An arginine on a β-strand stands out at this site on 4-aminobutyrate aminotransferase from Legionella cherrii. A second arginine lies nearby, while much of the remaining surface consists of leucine, valine and methionine side chains. The binder is a helical miniprotein of 68 residues.

Target sequence: MKHVSTLSKVLHTKLSGFKEKYEIVGDFRGLGVMQAIELVEDKTTKEPNKAAADRLTRFCLEHGLVVLSCGGYGNVIRLLMPLSTDVNDLEIGLSIIEKGLKTL

Starting binder: DNIYSIKSMEERLKIVDELAEKSGDPVVLEFAEGLEKLLEVYKETGEKIYAILFVQYAKYFIEVVRNQ

All structures and outcomes here come from computer prediction, and none has been measured in an assay. Initially, binder helix 2 faces target Arg29, Arg78 and the stretch from Leu68 to Gly71, while helix 3 covers target Met34, Val66 and Leu80 to Leu83. Each trial applies several mutations to the incumbent, the best design so far. Residues belong to the binder unless assigned to the target.

Trial 1 combines p.Glu30Tyr, p.Lys37Val and p.Val64Tyr, and the predicted effect is detrimental. Glu30 forms salt bridges with target Arg29 and Arg78; tyrosine lies against both and bonds to Arg78 through its backbone, but cannot offset their charge. Val37 gives up the lysine's hydrogen bond to the backbone of target Ser69, and Tyr64 shifts from target Met34 to Leu31 and Gly32. The added packing probably fails to repay the lost polar interactions.

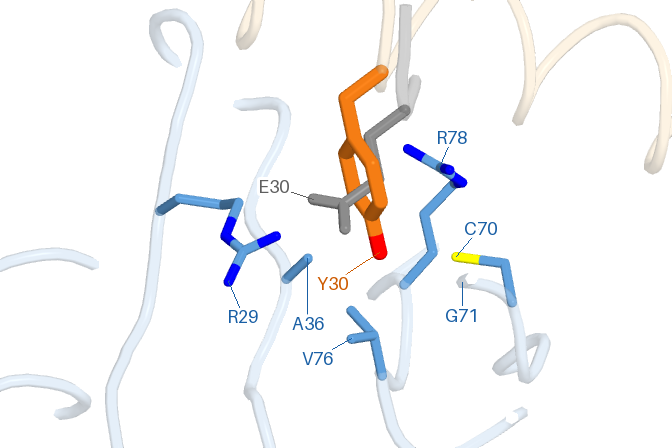
p.Glu30Tyr near target Arg29, Val76 and Arg78, with the old side chain gray, the new one orange and target residues blue. Here and below, any dashes link polar atoms that lie close in one sampled model; the description keeps to bonds found in a majority of the models.

Trial 2 evaluates p.Val27Arg, p.Glu30Ser, p.Gly34Ala and p.Tyr50Phe. This binder is predicted to bind more weakly than the incumbent. Ser30 retains only a hydrogen bond to target Arg78, and Arg27 brings positive charge to an already basic region, both plausible costs. Ala34 touches target Arg78 as Phe31 loses it, while Phe50 preserves the contact with target Val66.

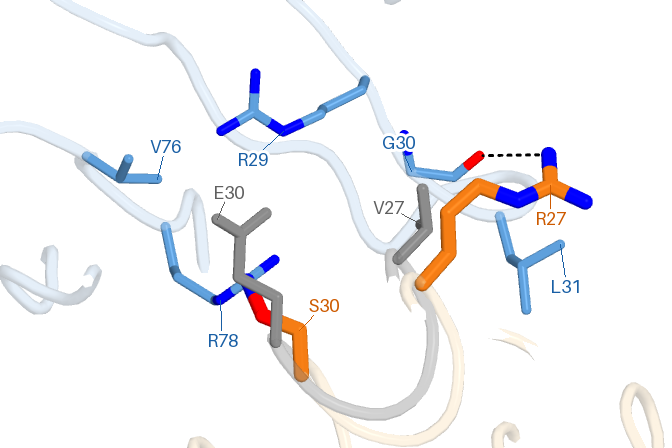
p.Val27Arg and p.Glu30Ser near target Arg29, Gly30, Leu31 and Arg78.

With p.Lys37Arg, p.Leu38Val, p.Tyr57Phe and p.Tyr60Ala in trial 3, the modelled complex seems more loosely bound. Phe57 lacks the hydroxyl that bonds to the backbone of target Met81. Ala60 keeps only target Met34, relinquishing Val4, Val33 and Leu83, which probably leaves this hydrophobic patch underfilled. Arg37 trades the bond to target Ser69 for contact with Cys70, while Val38 retains the leucine's partners.

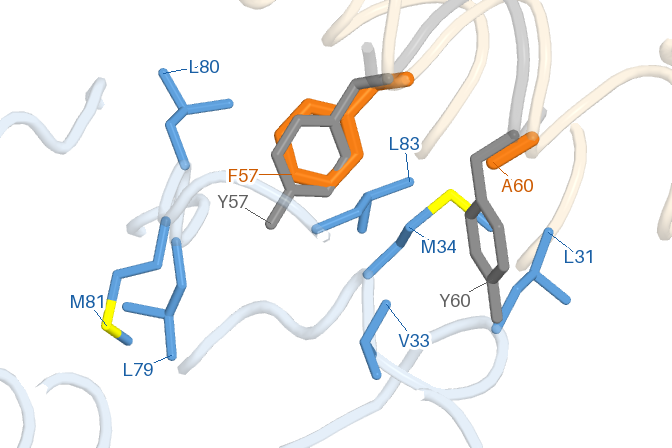
p.Tyr57Phe and p.Tyr60Ala near target Val33, Met34, Met81 and Leu83.

Trial 4 introduces p.Asp1Ser, p.Val27Ile, p.Tyr42Phe and p.Glu63Asn, and the computed verdict is beneficial. Only position 27 engages the target, where isoleucine keeps Gly30 but loses Arg29. The contacts do not explain the gain. All four mutations are carried forward in the new incumbent.

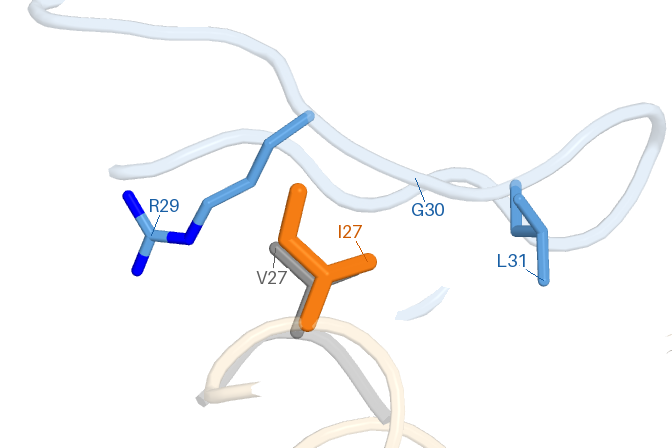
p.Val27Ile near target Arg29, Gly30 and Leu31.

Trial 5 tests p.Lys14Glu, p.Asp17Gln, p.Phe42Tyr and p.Phe61Tyr. The variant is expected to bind about as strongly as the incumbent, which stays in place. The first three positions make no lasting target contact. Tyr61 keeps target Met34 and adds Leu31, suggesting that either aromatic ring fits, while Glu33 loses its hydrogen bond to the backbone of target Gly71.

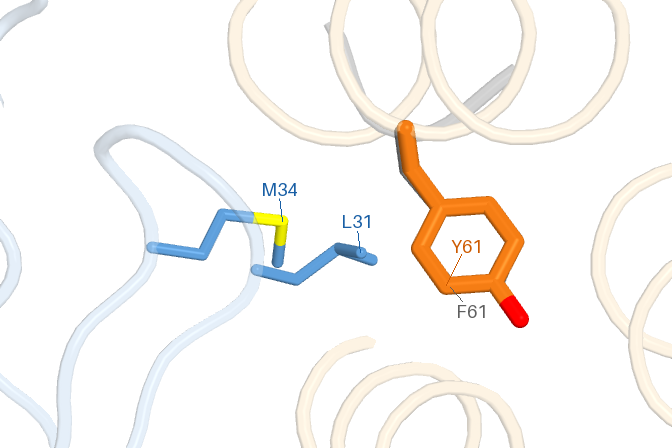
p.Phe61Tyr near target Leu31 and Met34.

With p.Gly34Ser, p.Tyr60Phe and p.Val64Glu in trial 6, predicted binding loosens. Ser34 gains a hydrogen bond to target Arg78, but Phe31 loses contact with that arginine. Phe60 gives up target Met34 and the bond to the Val33 backbone while reaching Leu31 and Gly32. Glu64 touches target Leu31, as the valine does. Phe61 also loses target Met34, so reduced cover of this methionine may contribute.

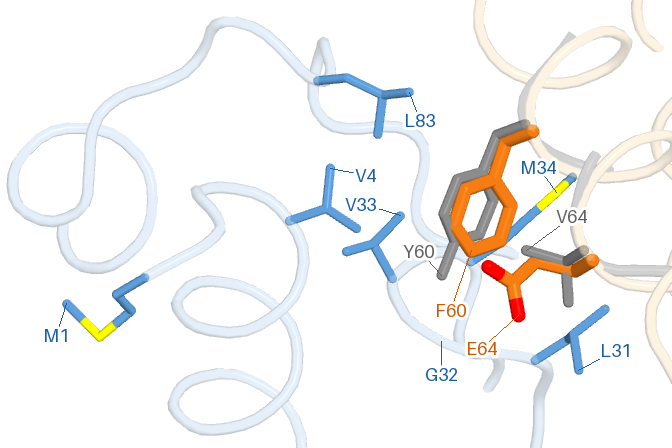
p.Tyr60Phe and p.Val64Glu near target Leu31, Val33, Met34 and Leu83.

Trial 7 combines p.Ile27Val, p.Glu30Tyr, p.Phe31Arg and p.Glu33Asn, and the prediction is strongly detrimental. The binder cannot be placed reliably, so its new contacts are unknown. The mutations remove two acids, including the partner of target Arg29 and Arg78, and put an arginine where Phe31 meets target Met34 and Arg78. Charge repulsion is a reasonable explanation.

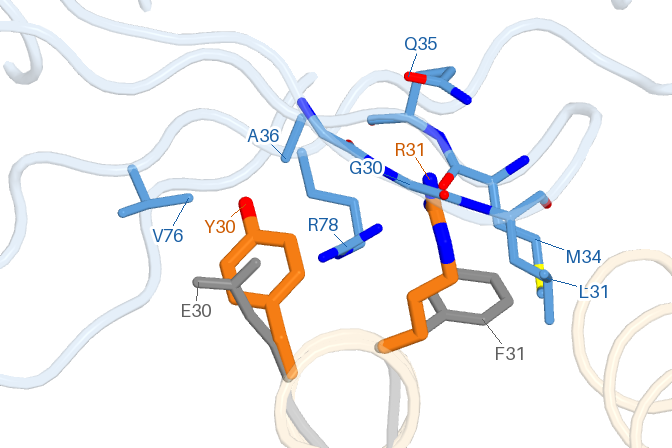
p.Glu30Tyr and p.Phe31Arg, laid onto the incumbent's pose, near target Arg29, Met34 and Arg78.

Trial 8 evaluates p.Glu33Gly, p.Val41Ala and p.Phe61Thr. This binder is predicted to bind far more weakly than the incumbent. Gly33 cannot supply the bond to target Gly71, Ala41 loses a marginal contact with target Leu68, and Thr61 only grazes target Met34. Trial 5 sheds the same bond without a net penalty, so thinner packing or glycine's poor helix propensity may matter more.

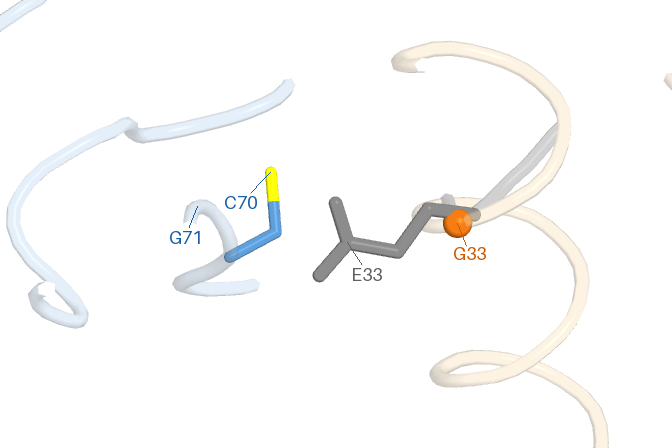
p.Glu33Gly near target Cys70 and Gly71.

With p.Ile27Ala, p.Glu30Phe and p.Phe31Ile in trial 9, the computed complex seems less tightly bound. Phe30 spreads over target Arg29, Ala36, Val76 and Arg78 and bonds to Arg78 through its backbone, but the salt bridges disappear. Ala27 scarcely reaches target Gly30, and Ile31 exchanges target Arg78 for Gly30 and Leu31 while keeping Met34. Again, a ring appears to be a poor substitute for the acid.

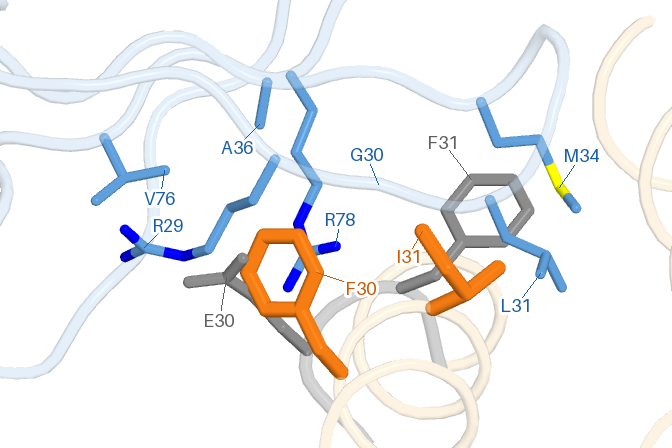
p.Glu30Phe and p.Phe31Ile near target Arg29, Met34, Val76 and Arg78.

Trial 10 introduces p.Phe31Tyr, p.Leu38Met and p.Val64Ala, with a markedly detrimental predicted effect. Tyr31 adds hydrogen bonds to the backbone of target Arg29 and Met34, Met38 retains target Leu68 and Leu80, and Ala64 loses target Leu31. These contacts do not account for so large a decline, although burying a hydroxyl can cost more than its new bonds return.

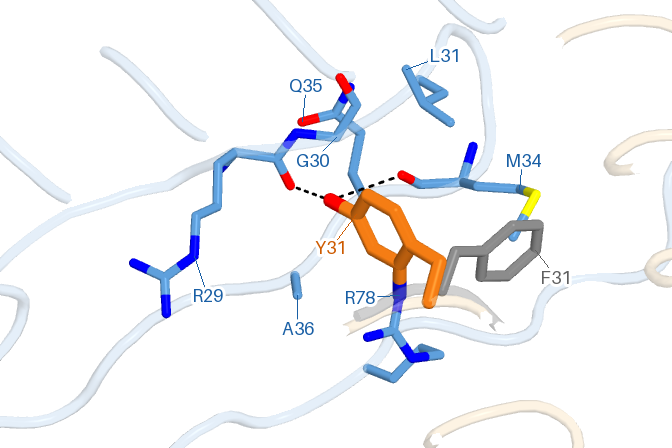
p.Phe31Tyr near target Arg29, Gly30, Met34 and Arg78.

Trial 11 tests p.Arg12Ile, p.Phe31Ala and p.Tyr60Phe. The variant is expected to bind more strongly, and it becomes the incumbent. Ala31 keeps target Met34 but releases Arg78, while Leu35 gains target Met34 and Ile27 gains target Arg29 and Leu31. Phe60 loses target Leu83 and the bond to Val33, adds Leu31 and Gly32 and, unlike in trial 6, retains Met34. Position 12 is outside the interface. The smaller residue at 31 may let its neighbours settle closer, although no mutation is isolated.

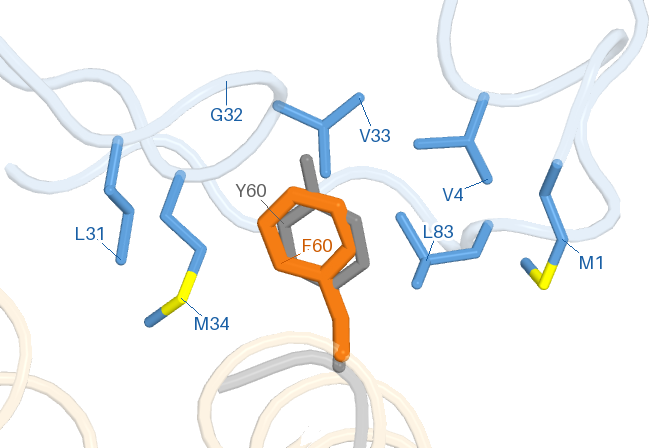
p.Tyr60Phe near target Val4, Leu31, Val33 and Met34.

With p.Glu30Arg, p.Leu38Tyr and p.Leu53Ala in trial 12, the modelled complex seems far more loosely bound, and no dependable arrangement emerges. Arg30 reverses the charge facing target Arg29 and Arg78. Tyr38 may be too bulky for the leucine's place against target Leu68 and Leu80, and Ala53 too short to cover target Val66 and Pro82.

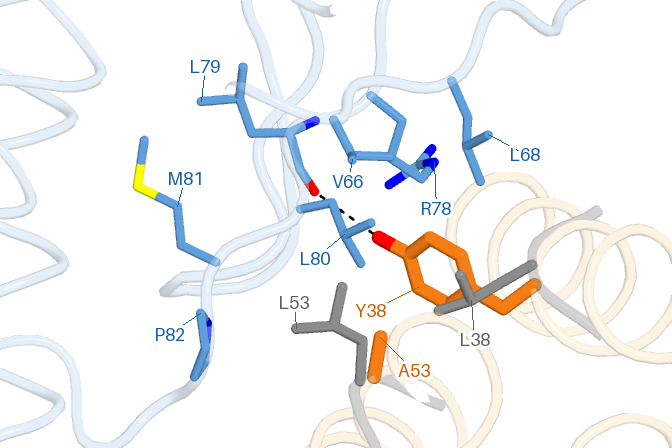
p.Leu38Tyr and p.Leu53Ala near target Val66, Leu68, Leu80 and Pro82.

Trial 13 combines p.Glu30Leu, p.Leu35Met, p.Leu53Trp and p.Gln68Asp, and the computed verdict is severely detrimental. The binder's position is again uncertain. Leu30 cannot form the salt bridges, and tryptophan may overfill the space beside target Val66 and Pro82. Any role for the changes at Leu35, which contacts target Met34, and Gln68, which brushes target Leu31, is unresolved.

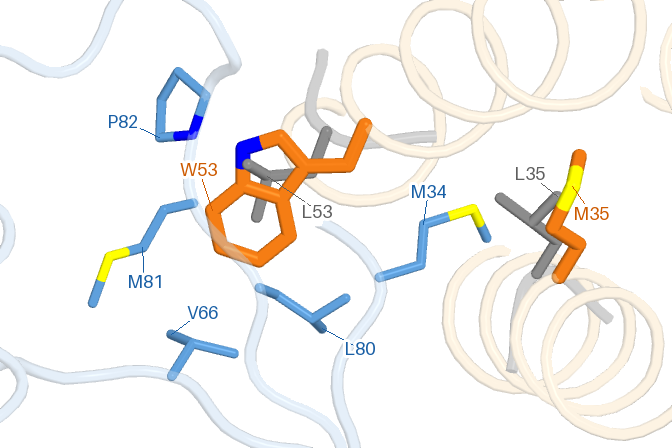
p.Leu53Trp and p.Leu35Met near target Met34, Val66 and Pro82.

Trial 14 evaluates p.Gly34Glu, p.Lys37Arg and p.Gln68Met. This binder is predicted to bind more weakly than the incumbent. Glu34 adds a salt bridge to target Arg78, but Arg37 has only faint contact with target Cys70, which the lysine lies against, and Met68 makes no lasting contact. Glu33, Ile27 and Val64 lose target Gly71, Arg29 and Leu31, respectively. The long glutamate may unsettle helix 2 where glycine allows a close approach.

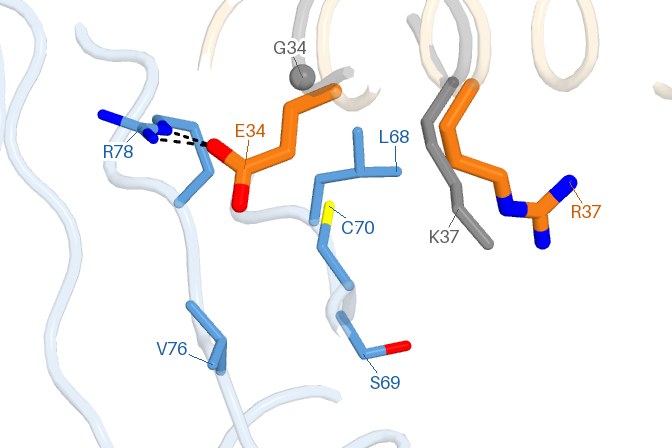
p.Gly34Glu and p.Lys37Arg near target Leu68, Cys70 and Arg78.

With p.Gly34Ser, p.Glu40Asp and p.Val64Glu in trial 15, predicted binding tightens, and this variant becomes the incumbent. Ser34 turns glycine's slight contact with target Arg78 into packing and a hydrogen bond. Glu64 keeps target Leu31, and Asp40 is outside the interface. Ser34, Glu64 and Phe60 also occur together in the unfavorable trial 6, so context matters. One possibility is that serine fits better once Phe31 no longer shares the arginine.

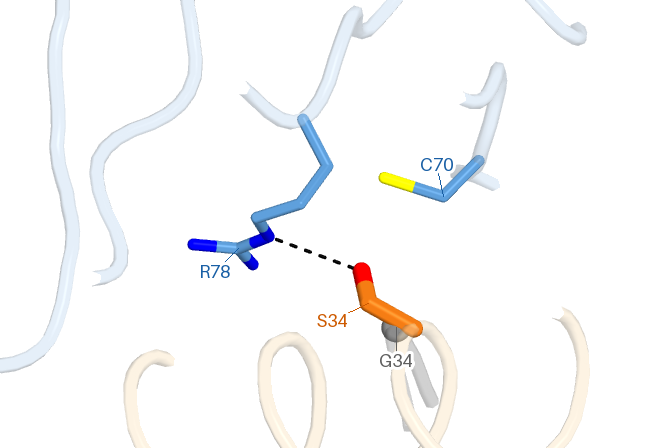
p.Gly34Ser near target Cys70 and Arg78.

Trial 16 introduces p.Ala31Phe, p.Glu33Met, p.Tyr50Phe and p.Glu64Val, and the predicted effect is strongly detrimental. Phe31 regains target Arg78, while Glu30 loses its backbone hydrogen bond to that residue. Met33 abandons target Cys70 and Gly71, Phe50 only skims target Val66, and Val64 loses target Leu31. Leu35 and Leu38 also lose target Met34 and Leu68, respectively. This fits crowding by Phe31 beside Ser34, but the other mutations could equally contribute.

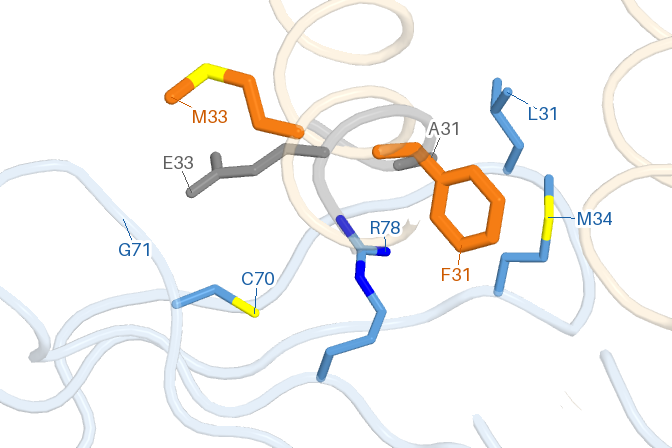
p.Ala31Phe and p.Glu33Met near target Met34, Cys70, Gly71 and Arg78.

The best design overall comes from trial 15 and includes the mutations of trials 4 and 11. Its modelled interface is confident, and it is predicted to bind far better than the starting design.

Final binder: SNIYSIKSMEEILKIVDELAEKSGDPIVLEAAESLEKLLDVFKETGEKIYAILFVQYAKFFINEVRNQ

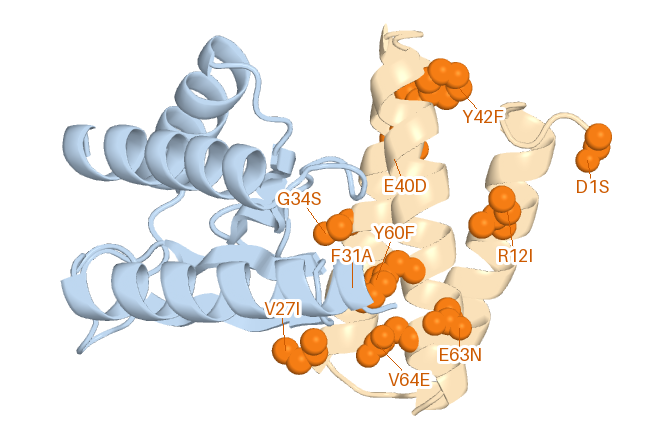
The final complex, with the target pale blue, the binder pale orange and side chains that differ from the start as orange spheres.

Because mutations are always tested in groups, the preferences at individual positions are inferences. On helix 2, the predictions favor glutamate at 30 facing target Arg29 and Arg78, and every variant that replaces it fares worse. They also favor alanine at 31 together with a small hydrogen-bonding serine at 34. Glu33 and Lys37 supply polar partners for the backbone of target Gly71 and Ser69, and Ile27 adds aliphatic packing against target Arg29 and Gly30.

Over the hydrophobic surface, the predictions favor leucines at 35, 38 and 53, against target Met34, Leu68 and Leu80, and Val66 and Pro82, respectively. Aromatic rings suit helix 3: Tyr50 meets target Val66, Tyr57 bonds to the backbone of target Met81, and Phe60 and Phe61 cover target Leu31 and Met34. Tyr57 and Gln56 also engage target Leu83. The modelled outcomes argue against positive charge near the two arginines, a bulky ring at 31 alongside Ser34, large size changes at 38 or 53, and small residues at 60 or 61.